The binder covered a surface of an Immunity protein 63 domain-containing protein from Nocardiaceae that comprised an exposed strand near the N terminus, the tryptophan-bearing loop after it, and a helix with an arginine-rich flank.

Target sequence: MRSDLRFHGPWNDRLPDPVPVVHRDLDVSVGGRELTTLTREHLEYWVRRIELEQPGNTFMVVDRPDEPGYIQTYRNSATDFYLEWSDAPPPAPSRQTVVNDEAQIVALLWAWLEGDYTELDALDWESFDRVTGDILS

Starting minibinder, 68 residues: SRIVRVTIPSIGSEFEIDEDSEDYSDNLVRAILLLEDRVTPDDPDMKAAIAELEALLERHYERLEAQQ

In silico complex, binder last:
């Protein structure tokens, strides 16, 4: 346990070790905040906080300023998340789907940050036109 | 260093968090997740500790934004 965080209580030896991977130089919009870095724990924290019924915390958008594309999610219902993923700038189409597991959303967004698109590519995406909103086949 | 303390009287416990650490926001999040994974729904001291940690995190982000 690092000296910069201590817990004095019944679980004081059970704090998770720090995850050493920090993704930097990001453009993250979530909870009314603009962030430039994410760790796995920060990602889990913010995804857990996406709210159905409270204004100001309905979306998480993750982007890299020097690269085309983004990944974004919001909560459709208590158990379901909307997921949107683009790898090109407008007017290229984007992709949307529903994922019914919060832990899966965290894993998918983290995989995107890691540049691992294997699980993302396997989802059942619906293509749509970003300008009109029309579904593309 | 400036140490923030968050106390949970119902279990005789506290966090000590170094506010000057580069990892301050991560450590607040780690503390929140630890409590949320273990909190019983009816423990008001645990709920209050989580709320206090969240307020610290929110205040931290507000300070960072004001520095821009």
């Amino acid at each position: 346990m690092r000296s910069d965080l201590r817990f004095h209580g019944p679980w004081n030896d059970r704090l998770p070790d720090p995850v050493p991977v920090v993704h930097r130089d990001l453009d993250v919009s979530v909870g009314g905040r603009e962030l430039t870095t994410l760790t796995r724990e920060h990602l889990e924290y913010w995804v857990r906080r996406i709210e159905l019924e409270q204004p100001g915390n309905t979306f998480m958008v993750v982007d890299r300023p020097d690269e085309p594309g983004y990944i974004q999610t919001y909560r459709n219902s208590a158990t379901d998340f909307y997921l949107e993923w683009s790898d090109a700038p407008p007017p290229a189409p984007s992709r949307q789907t529903v994922v019914n597991d919060e832990a899966q959303i965290v894993a998918l967004l983290w995989a995107w940050l890691e540049g691992d698109y294997t699980e993302l590519d396997a989802l059942d995406w619906e293509s749509f036109d970003r300008v009109t909103g029309d579904i593309l086949s | 260093s400036r140490i923030v303390r968050v106390t949970i009287p119902s279990i005789g416990s506290e966090f000590e968090i170094d506010e000057d650490s580069e990892d301050y926001s991560d450590n607040l999040v780690r503390a929140i997740l630890l409590l949320e994974d273990r909190v019983t729904p009816d423990d008001p001291d645990m709920k209050a500790a989580i709320a206090e940690l969240e307020a610290l995190l929110e205040r931290h982000y507000e300070r960072l934004e004001a520095q821009q």

All structures and effects described here were predicted, and none rests on a binding measurement.

In the starting model, the binder's second strand paired with the target's backbone at Asp4, Arg6 and His8. Its first helix lay across target Leu5, Phe7 and Trp11 and along the target helix from Glu41 to Arg49, while its second helix reached target Tyr45 and Arg33. Each variant was made from the best design so far, called the template, and compared with it.

## Variant 1: L57A

L57A was expected to bind about as well as the template. Leu57, in the binder's second helix, had rested against target Tyr45, whereas alanine made no lasting contact. Binder Asp37 also came near the like-charged target Glu44. The leucine's packing seemed dispensable, perhaps because binder Val29 and Ile32 also covered that ring. The template stayed unchanged.

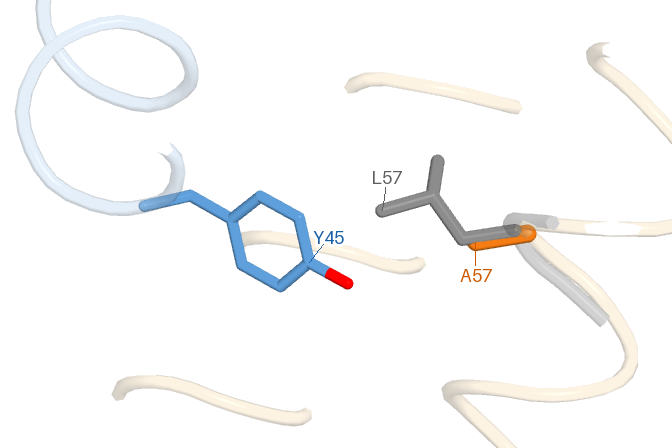
L57A beside target Tyr45, with the old side chain in gray, the new one in orange and the target in blue. The close-ups each come from a single predicted structure, whose polar contacts are dashed; the text counts only contacts that most of the models share.

## Variant 2: D37Q

With D37Q, the design was expected to be a far weaker binder. Asp37, in the binder's first helix, had formed a salt bridge with target Arg48. Glutamine is polar but cannot supply that charge, and the variant could not be placed reliably on the target, so its new contacts remained unknown.

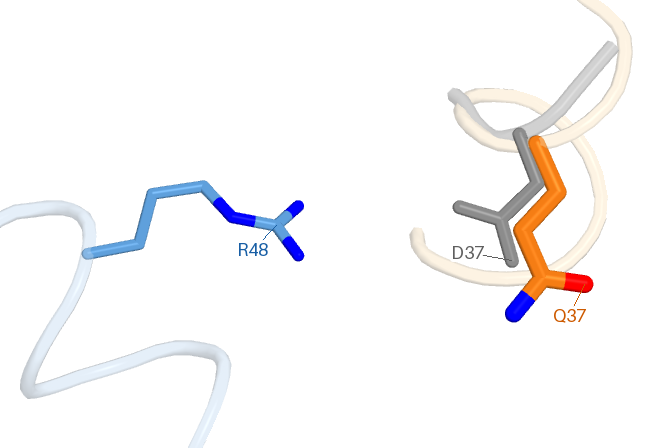
The D37Q site with target Arg48.

## Variant 3: D37T

A weaker binder was expected from D37T. The short, neutral threonine gave up the salt bridge to target Arg48 and found no other consistent partner. Taken with the glutamine result, this suggested that the negative charge mattered at binder position 37.

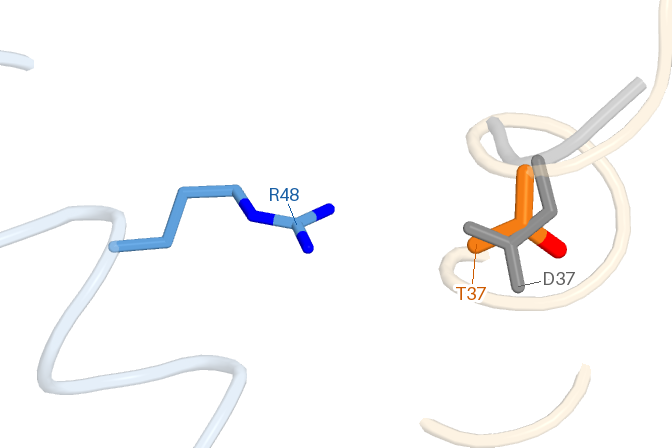
D37T shown alongside target Arg48.

## Variant 4: E54L

E54L was expected to make a weaker binder. Glu54, in the binder's second helix, had paired with target Arg49, and leucine leaned against target Tyr45 instead. The added hydrophobic contact apparently did not repay the loss of the salt bridge.

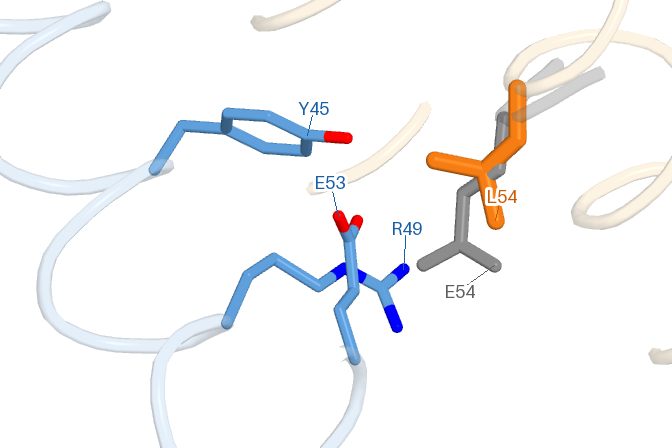
E54L with target Tyr45, Arg49 and Glu53.

## Variant 5: V29A

The V29A variant was expected to be a weaker binder. From the binder's first helix, Val29 had fitted against Glu41, His42 and Tyr45 of the target helix. Alanine reached only Tyr45, so the branched side chain probably filled space that a lone methyl group could not.

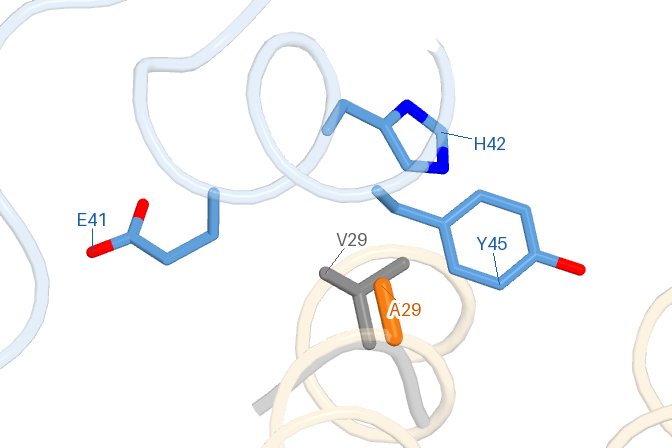
V29A facing target Glu41, His42 and Tyr45.

## Variant 6: L57R

For L57R, the expectation was a much weaker binder. The binder's leucine had touched target Tyr45, but with arginine no dependable arrangement of the complex emerged. Since alanine had been tolerated, losing the leucine was an unlikely explanation. More plausibly, a long, positive side chain suited this arginine-rich part of the target poorly.

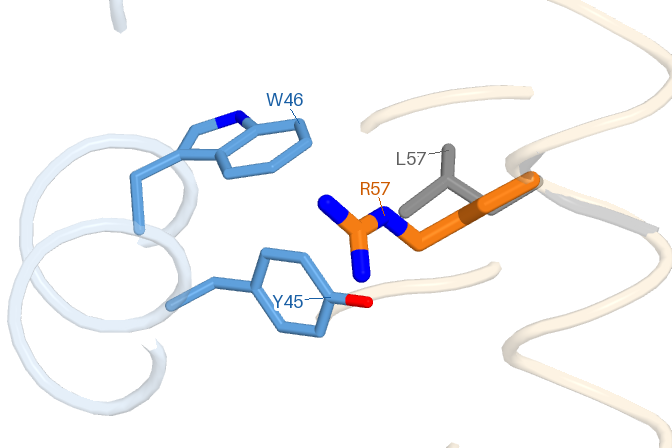
L57R superimposed on the template's pose, with target Tyr45 and Trp46.

## Variant 7: E65K

E65K was expected to yield a far weaker binder. Glu65, near the end of the binder's second helix, had made a salt bridge with target Arg33, while lysine held no stable contact. The binder also moved: its Val29 left target Glu41, His42 and Tyr45 and joined its Asp26 against target Val19, and its Asn27 hydrogen-bonded to target Arg2. Reversing the charge beside Arg33 may have unsettled the original docking.

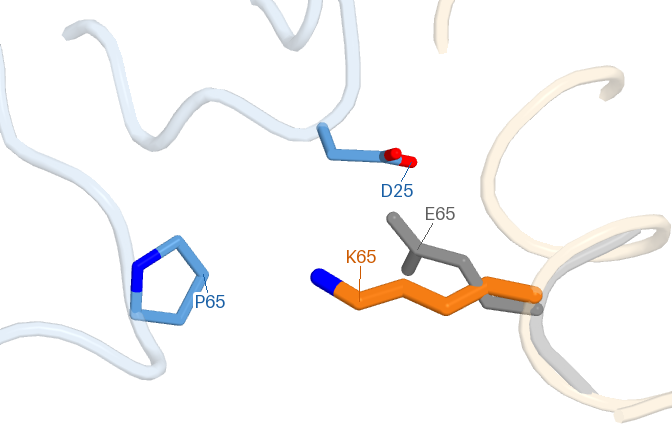
E65K with target Asp25 and Pro65, the previous binder overlaid on the new pose.

## Variant 8: E54W

A much weaker binder was expected with E54W. The mutation removed the binder carboxylate that had paired with target Arg49, and the resulting complex was too uncertain to interpret. As with leucine, the lost charge was a likely cost, and the bulky indole may have added to it.

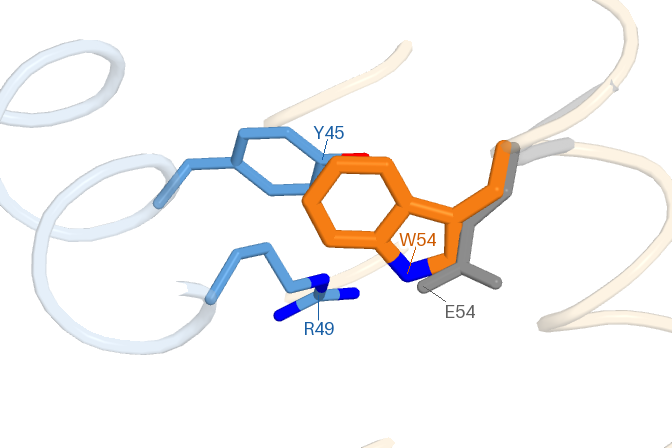
E54W placed on the template's pose, near target Tyr45 and Arg49.

## Variant 9: E62D

E62D was expected to produce a stronger binder, and this variant became the template. Both glutamate and aspartate at this site in the binder's second helix formed a salt bridge with target Arg33, so the contacts did not explain the gain. One possibility was that the shorter side chain gave up less freedom in making the same pair.

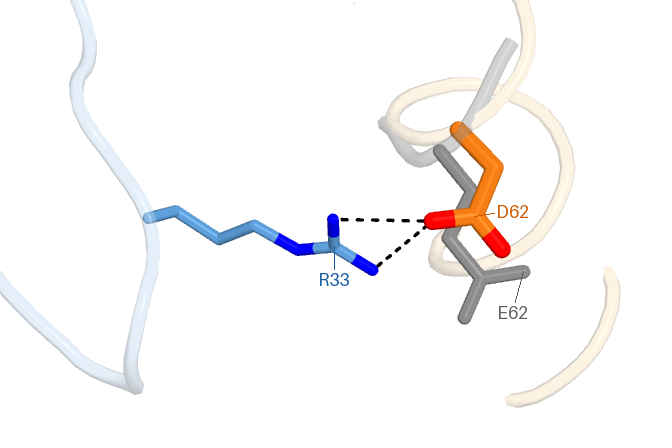
E62D next to target Arg33.

## Variant 10: E36W

Adding E36W was expected to give a far weaker binder. Glu36, in the binder's first helix, had bridged target Arg48 and Arg49. Tryptophan lay against target Leu35 and His42 in a displaced complex, where binder Val29 lost target Glu41 and His42. New contacts, including binder Ile8 with target Phe7 and binder Asp23 with target Arg2, seemed poor compensation for an acid positioned to meet both arginines.

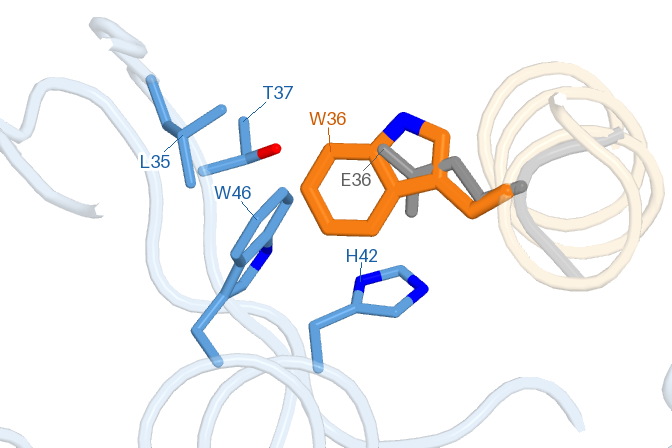
E36W with target Leu35, Thr37, His42 and Trp46, the previous binder superimposed on the new pose.

## Variant 11: E58Y

E58Y left the expected binding strength essentially unchanged and was not kept. Glu58, in the binder's second helix, had paired with target Arg33. Tyrosine instead hydrogen-bonded to target Tyr45 and nestled against target Trp46, and binder Glu54 gained a hydrogen bond to Tyr45 too. The trade looked even, perhaps because binder Asp62 and Glu65 remained available to Arg33.

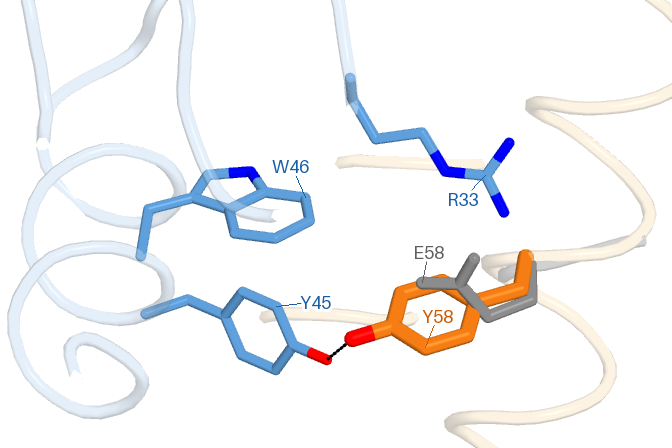
E58Y among target Arg33, Tyr45 and Trp46.

## Variant 12: R30E

The R30E variant was expected to be a much weaker binder. Arg30, in the binder's first helix, had stretched along target Leu5 and Pro18 and hydrogen-bonded to the backbone of target Pro16. Glutamate cannot donate that bond, and it sat against target Glu41. Lost packing, the missing bond and charge repulsion probably all contributed.

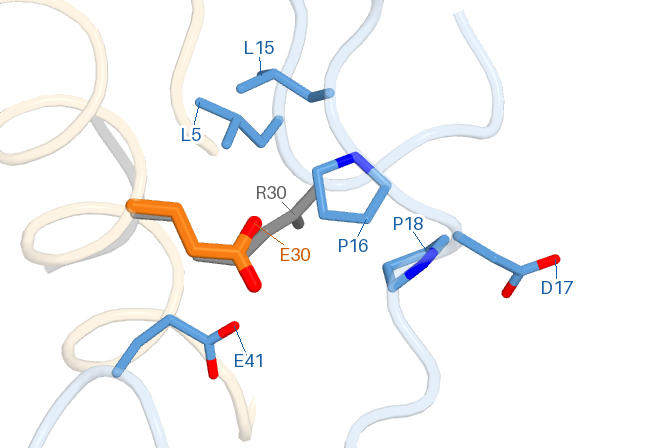
R30E with target Leu5, Leu15, Pro16, Asp17, Pro18 and Glu41.

## Variant 13: S13A

A stronger binder was expected from S13A, which joined E62D in the template. Ser13, in the binder's second strand, had touched target Phe7 and hydrogen-bonded to the backbone of target His8. Alanine kept only the Phe7 contact. Binder Glu14 also stopped packing against His8, and binder Asp37 approached target Glu44. These changes did not account for the improvement, although a methyl group may have suited the aromatic neighbour better than a hydroxyl, which is costly to remove from water.

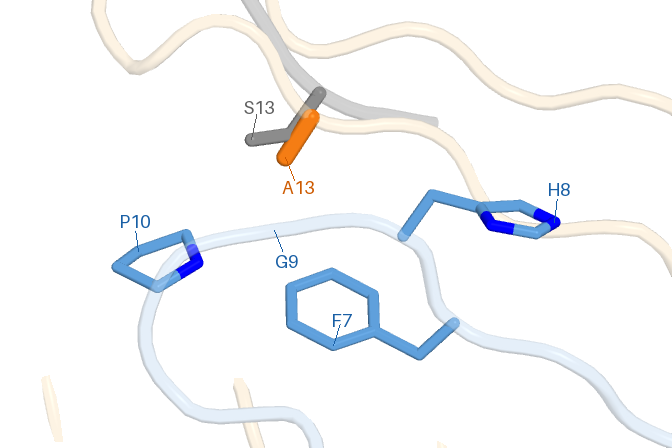
S13A beside target Phe7, His8, Gly9 and Pro10.

## Variant 14: D26S

With D26S, the design was expected to be a stronger binder, and the mutation was carried forward. Asp26, early in the binder's first helix, had lain against target His42 and hydrogen-bonded to it. Serine bonded to target Thr39 and made a backbone hydrogen bond with His42. Binder Ser25 gained a bond to His42 as binder Tyr61 lost one, and target Glu44 lost both its packing with binder Leu33 and its closeness to binder Asp37. A small, neutral side chain may have fitted better near target Glu41, though the neighbouring changes made the cause hard to isolate.

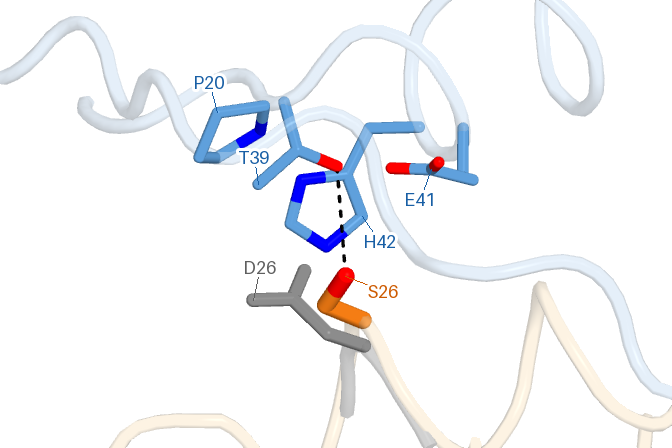
D26S with target Pro20, Thr39, Glu41 and His42.

## Variant 15: I17L

I17L was expected to be neither stronger nor weaker as a binder, so the template kept isoleucine. Either side chain, projecting from the binder's second strand, met target Leu5. The site seemed indifferent to the branching of these equally sized hydrophobic residues.

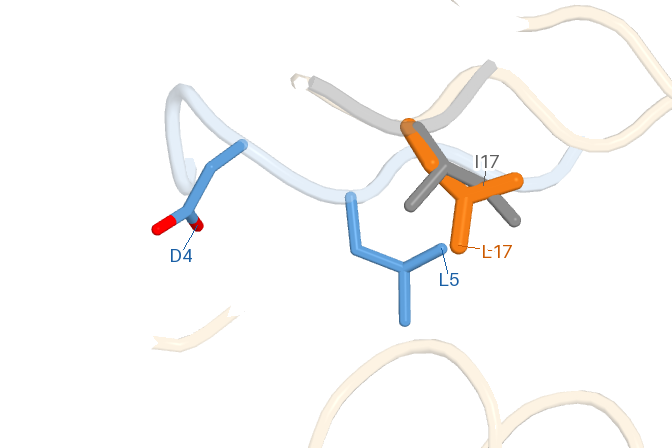
I17L alongside target Asp4 and Leu5.

## Variant 16: N27F

For N27F, a weaker binder was expected. Asn27, in the binder's first helix, had hydrogen-bonded to target Asp4 while touching target Leu5. Phenylalanine lost that bond and contacted target Leu5 and Leu15, and the binder shifted. Its Glu22 gained a salt bridge to target Arg24, but its Ile11 left target Pro10, its Phe15 left target Phe7, and its Glu14 lost the backbone bond to target His8. Accommodating the ring appeared to disturb the strand pairing.

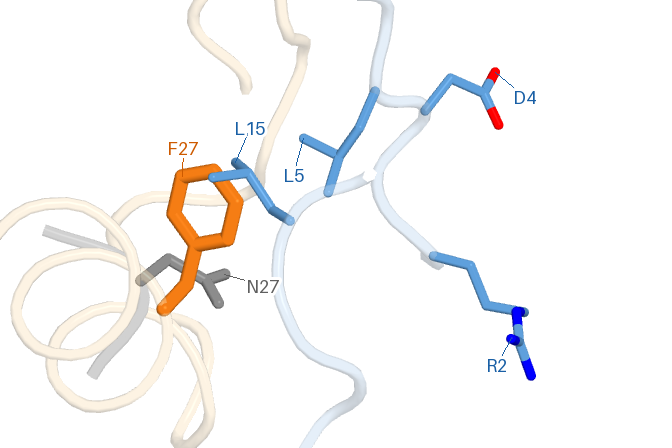
N27F with target Arg2, Asp4, Leu5 and Leu15.

## Variant 17: E14N

E14N was expected to bind much like the template and was not retained. Both residues in the binder's second strand made the same main-chain hydrogen bond with target His8, and asparagine added some packing against it. The position probably contributed mainly through its backbone.

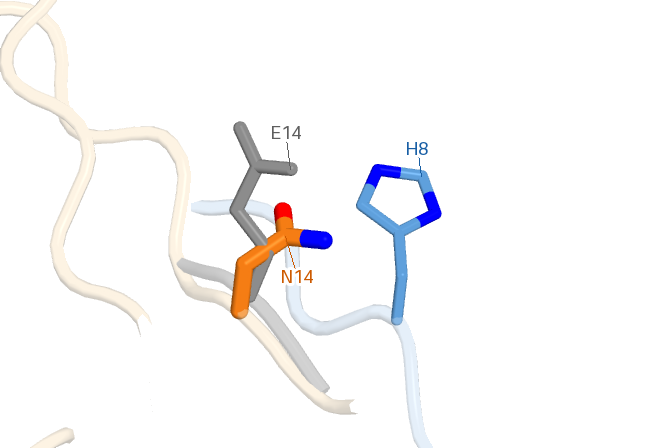
E14N opposite target His8.

## What the target wants from a binder

The best design carried S13A+D26S+E62D and was expected to be a far stronger binder than the start, with a confidently modelled interface.

Final sequence: SRIVRVTIPSIGAEFEIDEDSEDYSSNLVRAILLLEDRVTPDDPDMKAAIAELEALLERHYDRLEAQQ

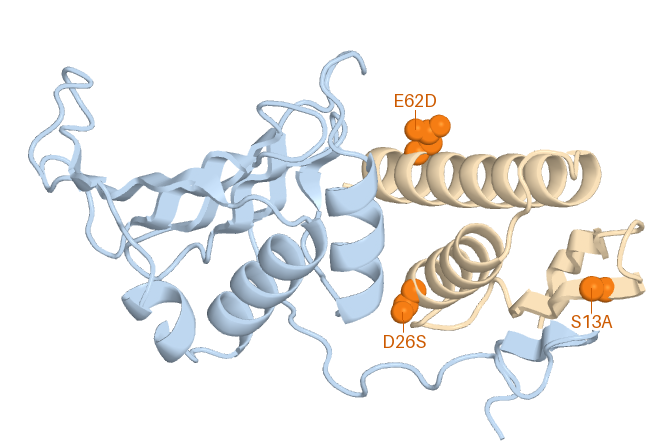
The whole final complex, with the target in pale blue, the binder in pale orange and the S13A+D26S+E62D side chains as orange spheres.

The predictions favored acidic binder residues facing the target's arginines: Glu36, Asp37 and Glu54 toward Arg48 and Arg49, and Asp62 and Glu65 toward Arg33. In the binder's first helix, they preferred valine to alanine at 29, arginine at 30 to reach the target loop, and compact polar residues, Ser26 and Asn27. Along the paired strand, they favored alanine at binder position 13 against target Phe7.

Binder positions 14, 17, 57 and 58 offered some latitude, accepting asparagine, leucine, alanine and tyrosine respectively. The predictions argued against reversing the charge at 30 or 65, replacing the acids at 36, 37 or 54 with neutral residues, placing arginine at 57, and introducing a bulky ring at 27.